Engineer: The target is a PilZ domain-containing protein from Leptospira: MRERRQSERIYSEELCKFKVIIRSSTSVFNGFIMNISDIGVAVVSTIQSEDNIIVGEVISGQIQFPDSWDKLKFDGVIARKDYVSNDDCDSLILGIKFSNRITLPPNILKLALFVGGR

The starting design is an 83-residue minibinder: MSERERYYIIVKARISILKSPRGKNVDPKIKGKAIKRLEKIADAIKKGDVPFDDFEKLSAKEKSLKNKYVREANEIFPDVLNQ

Co-folded model of the target and the binder:
């Protein structure tokens, strides 16, 4: 059976205001959203010396909304892990596939209608 | 971490994705041009040439400059990595 295509990822620069906490069996990571859909999220995090997160690992997480107490909790699996080096710091890109399709909140959905990739 | 720093990291991440196996099917000439433009945008962000204050507090010139850099980055990313 062919995996379903993701219909639309949201790429707005405003997504960097949404912080993400990811909990693995060994680590807690703090990052922010690079892009998101109802089946997955790409998260950027700064690399810590004790980074042991691996592809295939089951994780839980939450998205913290800017200027709000609201949170969007999710469970998922690490689908991709990429490193980015620069002069000032190294960072980590985590591709996360949600365990179940989620309902994106209005404050995220509005970003697809207003800004980003059209 | 400031919004400027977060956006800088995101632009650098987009470059990394283009260079990774996920970018393998992008025409090399288009990929190279996109990477060069994203690197220029990242440098402008890092130098402070792109304003990230509250949008309503920016001058007309600052709003125009921010929109230019942000629009260019968003246009490049969807064109080359829409998969």
């Amino acid at each position: 059976m062919r995996e379903r295509r993701q219909s639309e990822r949201i790429y707005s620069e405003e997504l960097c205001k949404f912080k993400v906490i990811i909990r693995s069996s060994t680590s807690v990571f703090n990052g922010f959203i690079m892009n998101i859909s109802d089946i997955g999220v790409a998260v950027v995090s700064t690399i810590q010396s004790e980074d042991n997160i691996i592809v295939g690992e089951v994780i839980s997480g939450q998205i913290q909304f800017p200027d709000s107490w609201d949170k969007l909790k999710f469970d998922g699996v690490i689908a991709r892990k990429d490193y980015v080096s620069n002069d000032d710091c190294d960072s980590l890109i985590l591709g996360i596939k949600f365990s179940n399709r989620i309902t994106l909140p209005p404050n995220i959905l509005k970003l697809a209608l207003f800004v980003g990739g059209r | 971490m400031s919004e400027r720093e977060r956006y800088y990291i995101i632009v650098k991440a987009r470059i990394s994705i283009l260079k990774s196996p996920r970018g393998k099917n992008v025409d090399p000439k288009i990929k190279g041009k996109a990477i060069k433009r994203l690197e220029k945008i990242a440098d402008a962000i890092k130098k402070g040439d792109v304003p990230f204050d509250d949008f309503e507090k920016l001058s007309a010139k600052e709003k125009s400059l921010k929109n230019k850099y942000v629009r260019e980055a968003n246009e490049i990313f969807p064109d080359v990595l829409n998969q």

Where does it sit?

Analyst: Binder helix 1 lies across a hydrophobic patch on the target's strands, formed by F32, M34, V84 and I93. Helix 3 reaches target Y11 and E13, and helix 2 meets D88. Every structure and effect here comes from a computer prediction, with nothing measured in a lab.

Engineer: Binder R6, in helix 1, touches target C16 and F32, hydrogen-bonds to the C16 backbone and lies near positive K19. What happens to binding if we go with R6E?

Analyst: It's predicted to be roughly unchanged, so R6 stays. Glutamate gains a salt bridge to K19 but loses the hydrogen bond, and the two may cancel.

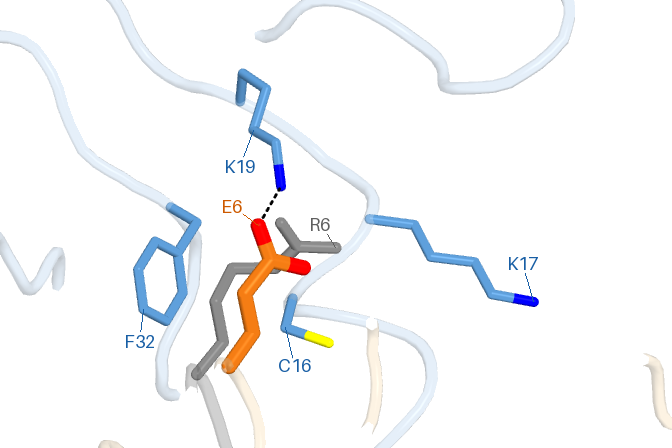
R6E near target C16, K19 and F32, with the old side chain gray, the new one orange and target residues blue. Throughout, dashed lines are the polar contacts of just the one model drawn; some don't hold up in repeat predictions, and the text doesn't count them.

Engineer: A13, in helix 1, rests against target I93. Does A13E make this a better binder?

Analyst: No, a far worse one in the prediction. No reliable pose emerges, probably because a charge is costly to bury in that hydrophobic patch.

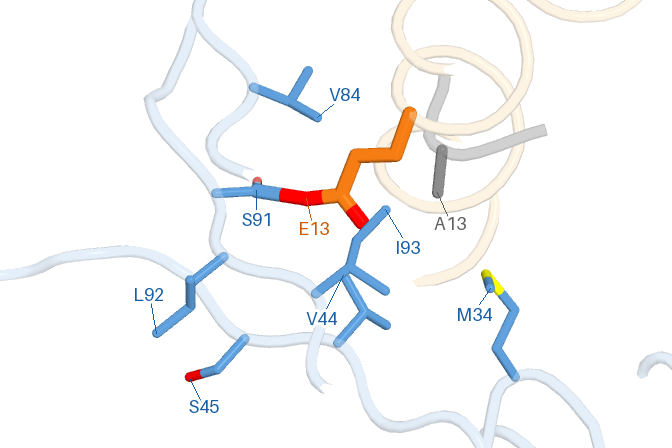
A13E among target M34, V44, V84 and I93.

Engineer: Tell me what A13F, at that same I93 contact, does to affinity.

Analyst: It lowers predicted affinity, again leaving the pose uncertain. With both a charged and a hydrophobic replacement failing, there may be room only for a small side chain.

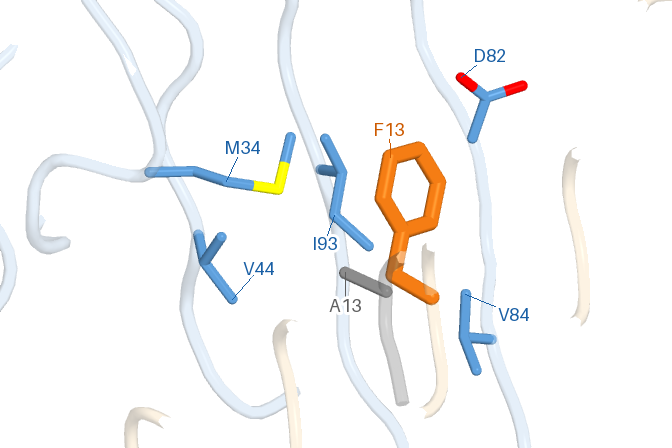
A13F among target M34, V44, V84 and I93.

Engineer: Y7, also in helix 1, leans on target E13. What happens with Y7Q?

Analyst: Nothing much to modelled binding, so Y7 stays. Glutamine hydrogen-bonds to the E13 backbone and reaches target C16, but binder F77 leaves target Y11, perhaps offsetting that.

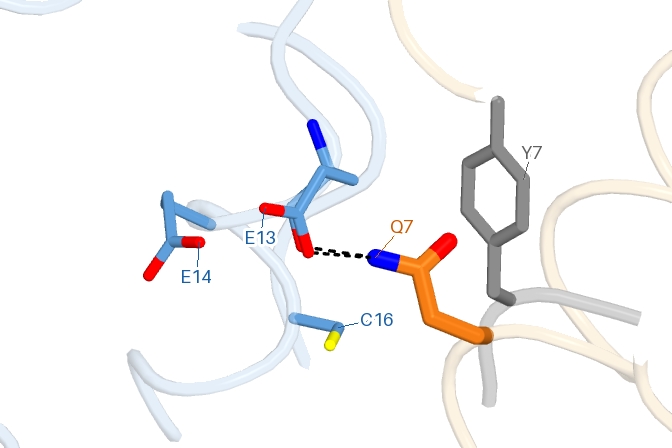
Y7Q beside target E13, E14 and C16.

Engineer: Loop residue F55 has no steady target contact. Does F55Y make a better binder?

Analyst: Yes, it's predicted to, and this becomes the best design so far. Tyrosine has no steady contact either. Among shifts elsewhere, binder K66 gains a salt bridge to target E14, so the effect may be indirect.

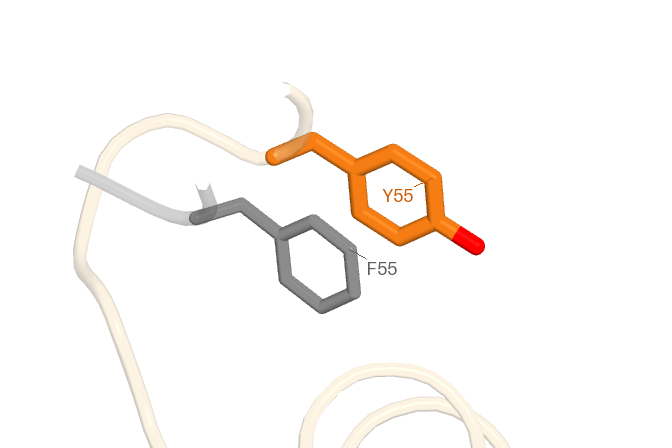
F55Y, with no target residue close enough to draw.

Engineer: K66, in helix 3, forms salt bridges with target E13 and E14. Tell me what K66R does to affinity.

Analyst: It raises computed affinity and is carried forward with Y55. Arginine keeps those bridges, and its broad guanidinium group may span the glutamates more comfortably.

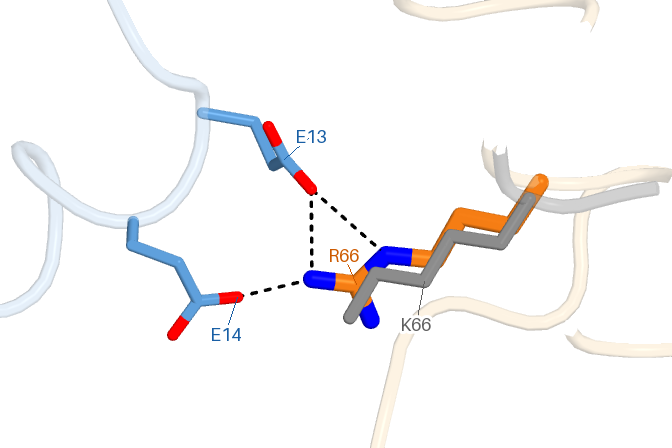
K66R facing target E13 and E14.

Engineer: Its neighbor N67 makes no lasting contact. What happens to binding with N67Y?

Analyst: Predicted binding gets weaker. Tyrosine touches and hydrogen-bonds to target R118, so the contacts don't explain the loss.

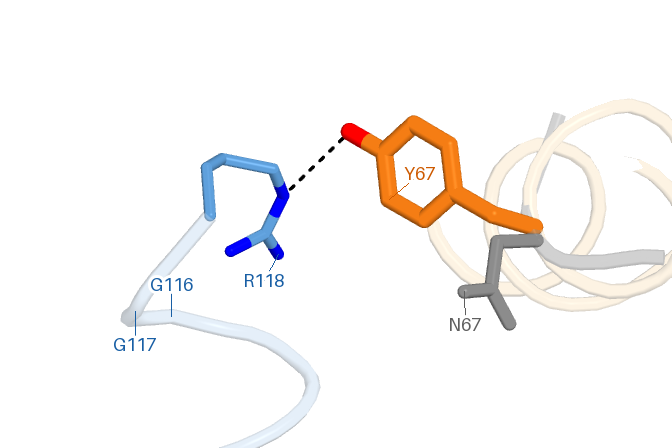
N67Y near target G116, G117 and R118.

Engineer: E3, in helix 1, touches target K17, and the backbone of the binder's terminal Q83 hydrogen-bonds to target R80. Does E3A+Q83V make a better binder?

Analyst: No, it's predicted to be about the same, and neither mutation is kept. Alanine still touches K17, valine only grazes R80, and binder D54 gains a bridge to K17. Gains and losses may balance.

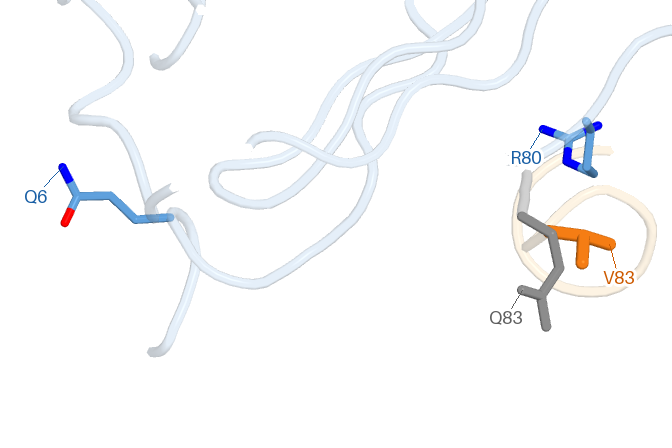
Q83V near target Q6 and R80.

Engineer: Back to E3, against target K17. Tell me what E3F does to affinity.

Analyst: It lowers expected affinity, so E3 stays this round. The ring spreads over target E13, E14, C16 and K17. Covering charged groups may carry a cost, though the contacts give no clear reason.

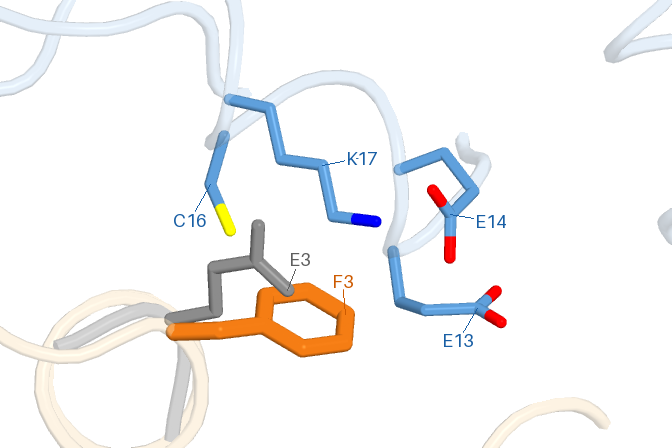
E3F beside target E13, E14, C16 and K17.

Engineer: N74, in helix 3, sits against target Y11. What happens if we go with N74W?

Analyst: Modelled binding gets much weaker. Tryptophan contacts target Y11, S12 and E13 and hydrogen-bonds to the Y11 backbone, but binder I10 loses target M34. The bulk may nudge helix 1 out of place.

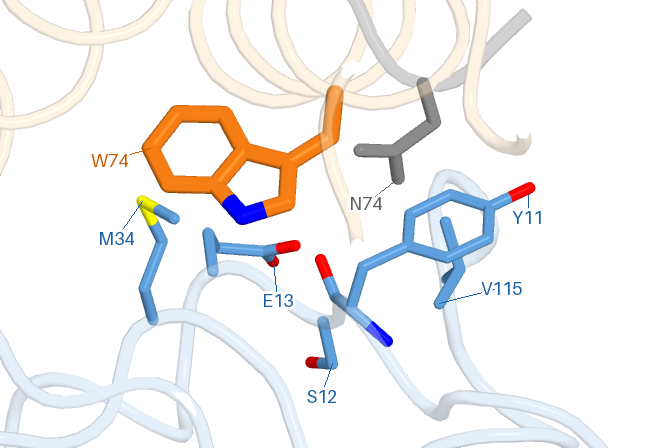
N74W near target Y11, S12, E13 and M34.

Engineer: K12, in helix 1, touches target N86, while R66 bridges target E13 and E14. Does K12A+R66L make a better binder?

Analyst: No, a far worse one by prediction, with no dependable pose. Losing the salt bridges is a plausible cause, but this round can't separate the mutations.

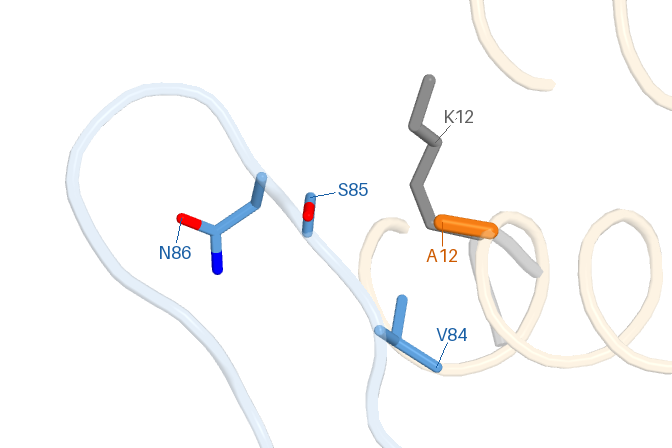
K12A near target V84, S85 and N86.

Engineer: Binder loop residue R22 lies against target R80, despite their like charges, and pairs with target D82. Tell me what R22N does to affinity.

Analyst: It lowers predicted affinity sharply. Asparagine hardly reaches either residue, suggesting that arginine's length and salt bridge outweigh the repulsion.

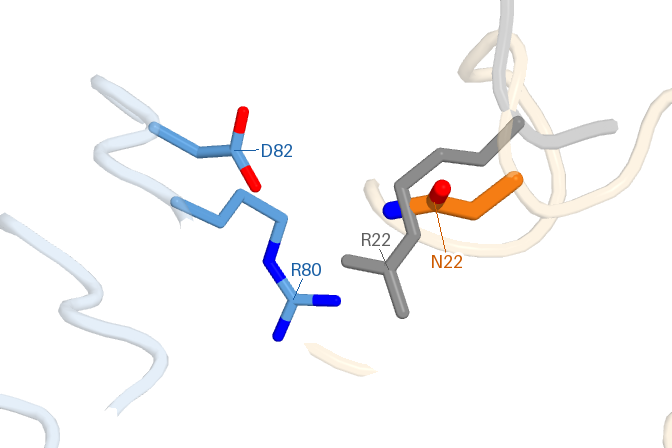
R22N beside target R80 and D82.

Engineer: Y55 still has no steady partner on the target. What happens if we revert it with Y55F?

Analyst: Computed binding gets weaker, so tyrosine stays. Phenylalanine just brushes target E14 and K17. This agrees with the earlier round, although direct contacts don't explain the hydroxyl's benefit.

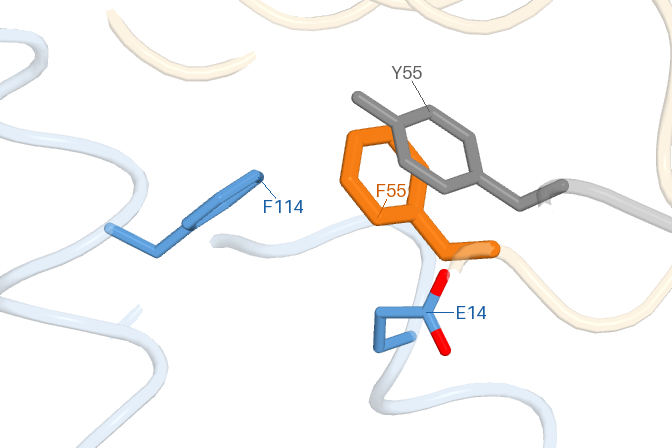
Y55F near target E14 and F114.

Engineer: K46, in helix 2, now pairs with target D87. Does K46E make a better binder?

Analyst: No, it's expected to be far worse. Glutamate sits near target D88, so attraction to this acidic stretch likely becomes repulsion. Binder I17 also loses target I93.

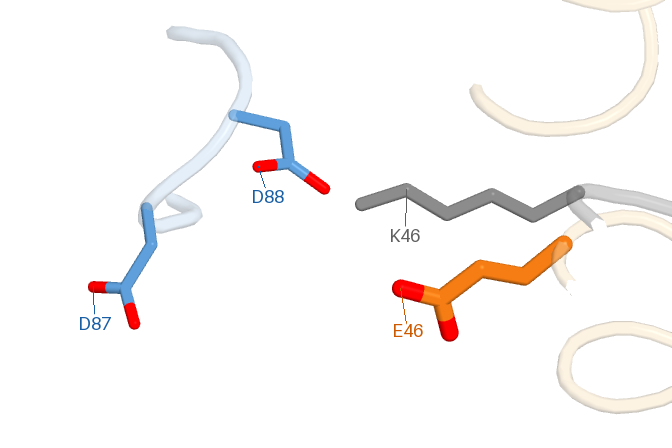
K46E facing target D87 and D88.

Engineer: R22 meets target R80 and D82, while R71 in helix 3 only skims target G116. Tell me what R22V+R71M does to affinity.

Analyst: It greatly lowers modelled affinity. Valine loses D82 and scarcely meets R80, and methionine finds no steady partner. That echoes R22N, though R71M may contribute.

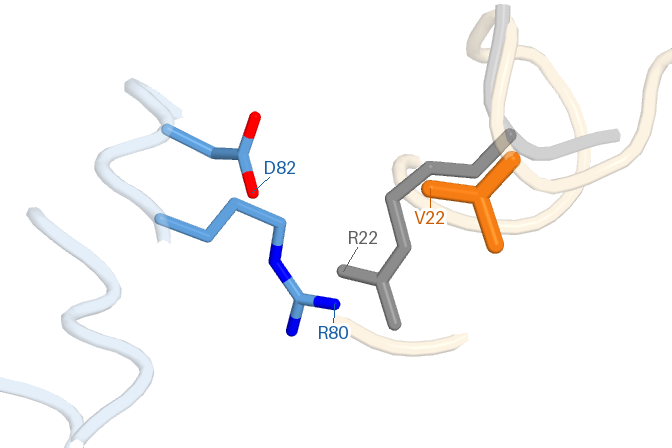
R22V beside target R80 and D82.

Engineer: E3 touches target K17, and V70 in helix 3 touches target E13. What happens to binding with E3F+V70T?

Analyst: It's predicted to improve greatly, making this the best design so far. The ring again covers target E13, E14, C16 and K17, threonine hydrogen-bonds to E13, and binder D54 bridges to K17. Since E3F alone hurts, adding V70T makes the difference. Its hydroxyl may satisfy E13 as the ring shields it from water, but V70T isn't tried alone, so the ring's contribution is unknown.

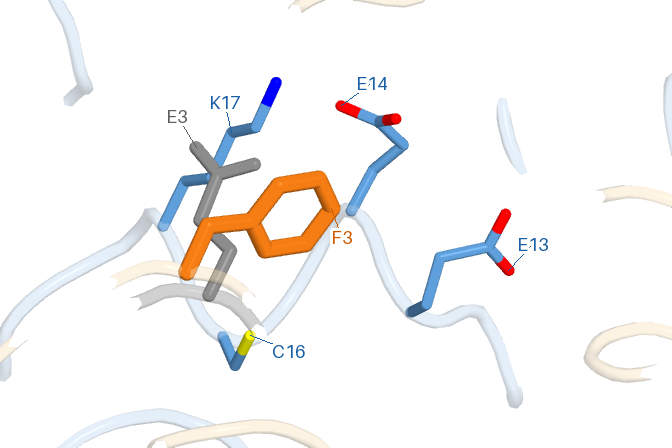
E3F beside target E13, E14, C16 and K17.

Engineer: R66 still bridges target E13 and E14, and E75, in the same helix, has no steady contact. Does R66G+E75A make a better binder?

Analyst: No, the prediction is far worse, and the pose is unresolved. Glycine removes the charge and may loosen the helix, though E75A's share can't be separated.

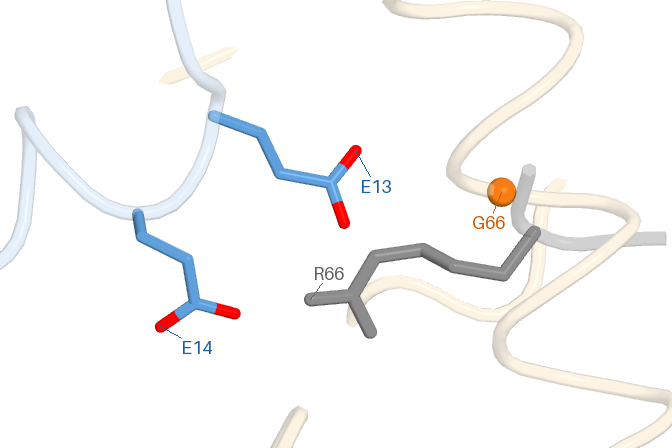
R66G facing target E13 and E14.

Engineer: Which design comes out best overall?

Analyst: The one carrying E3F+F55Y+K66R+V70T, with a confidently modelled interface and far better predicted binding than the start: MSFRERYYIIVKARISILKSPRGKNVDPKIKGKAIKRLEKIADAIKKGDVPFDDYEKLSAKEKSLRNKYTREANEIFPDVLNQ

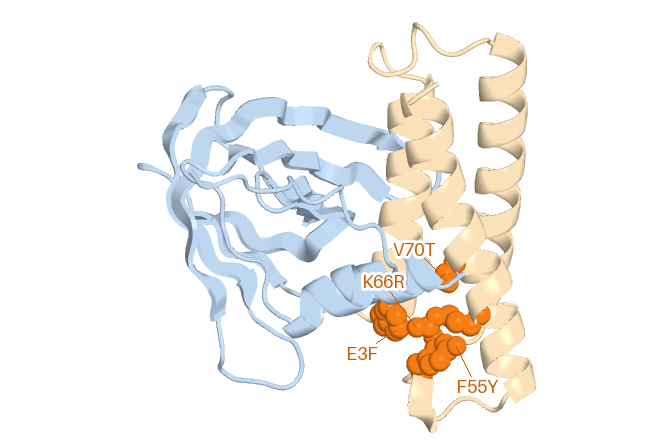
The final complex, with the target pale blue, the binder pale orange and the side chains changed by E3F+F55Y+K66R+V70T as orange spheres.

Engineer: So what does this target want from a binder?

Analyst: The predictions favor a close-fitting hydrophobic face on helix 1, with I9, I10, a small A13 and I17 against target F32, M34 and I93. Around it, they favor long positive side chains near the target's acids: R66 at E13 and E14, K46 at D87 or D88, and R22 near D82. They also favor threonine at binder position 70, hydrogen-bonding to target E13, in combination with F3, and tyrosine at 55, apparently for an indirect reason.

They disfavor acid or bulk at binder position 13, charge reversal at 46, shorter neutral residues at 22, and the paired mutations that remove R66. Tyrosine at 67 and tryptophan at 74 also fare worse despite touching more of the target, so added contact alone is a poor guide.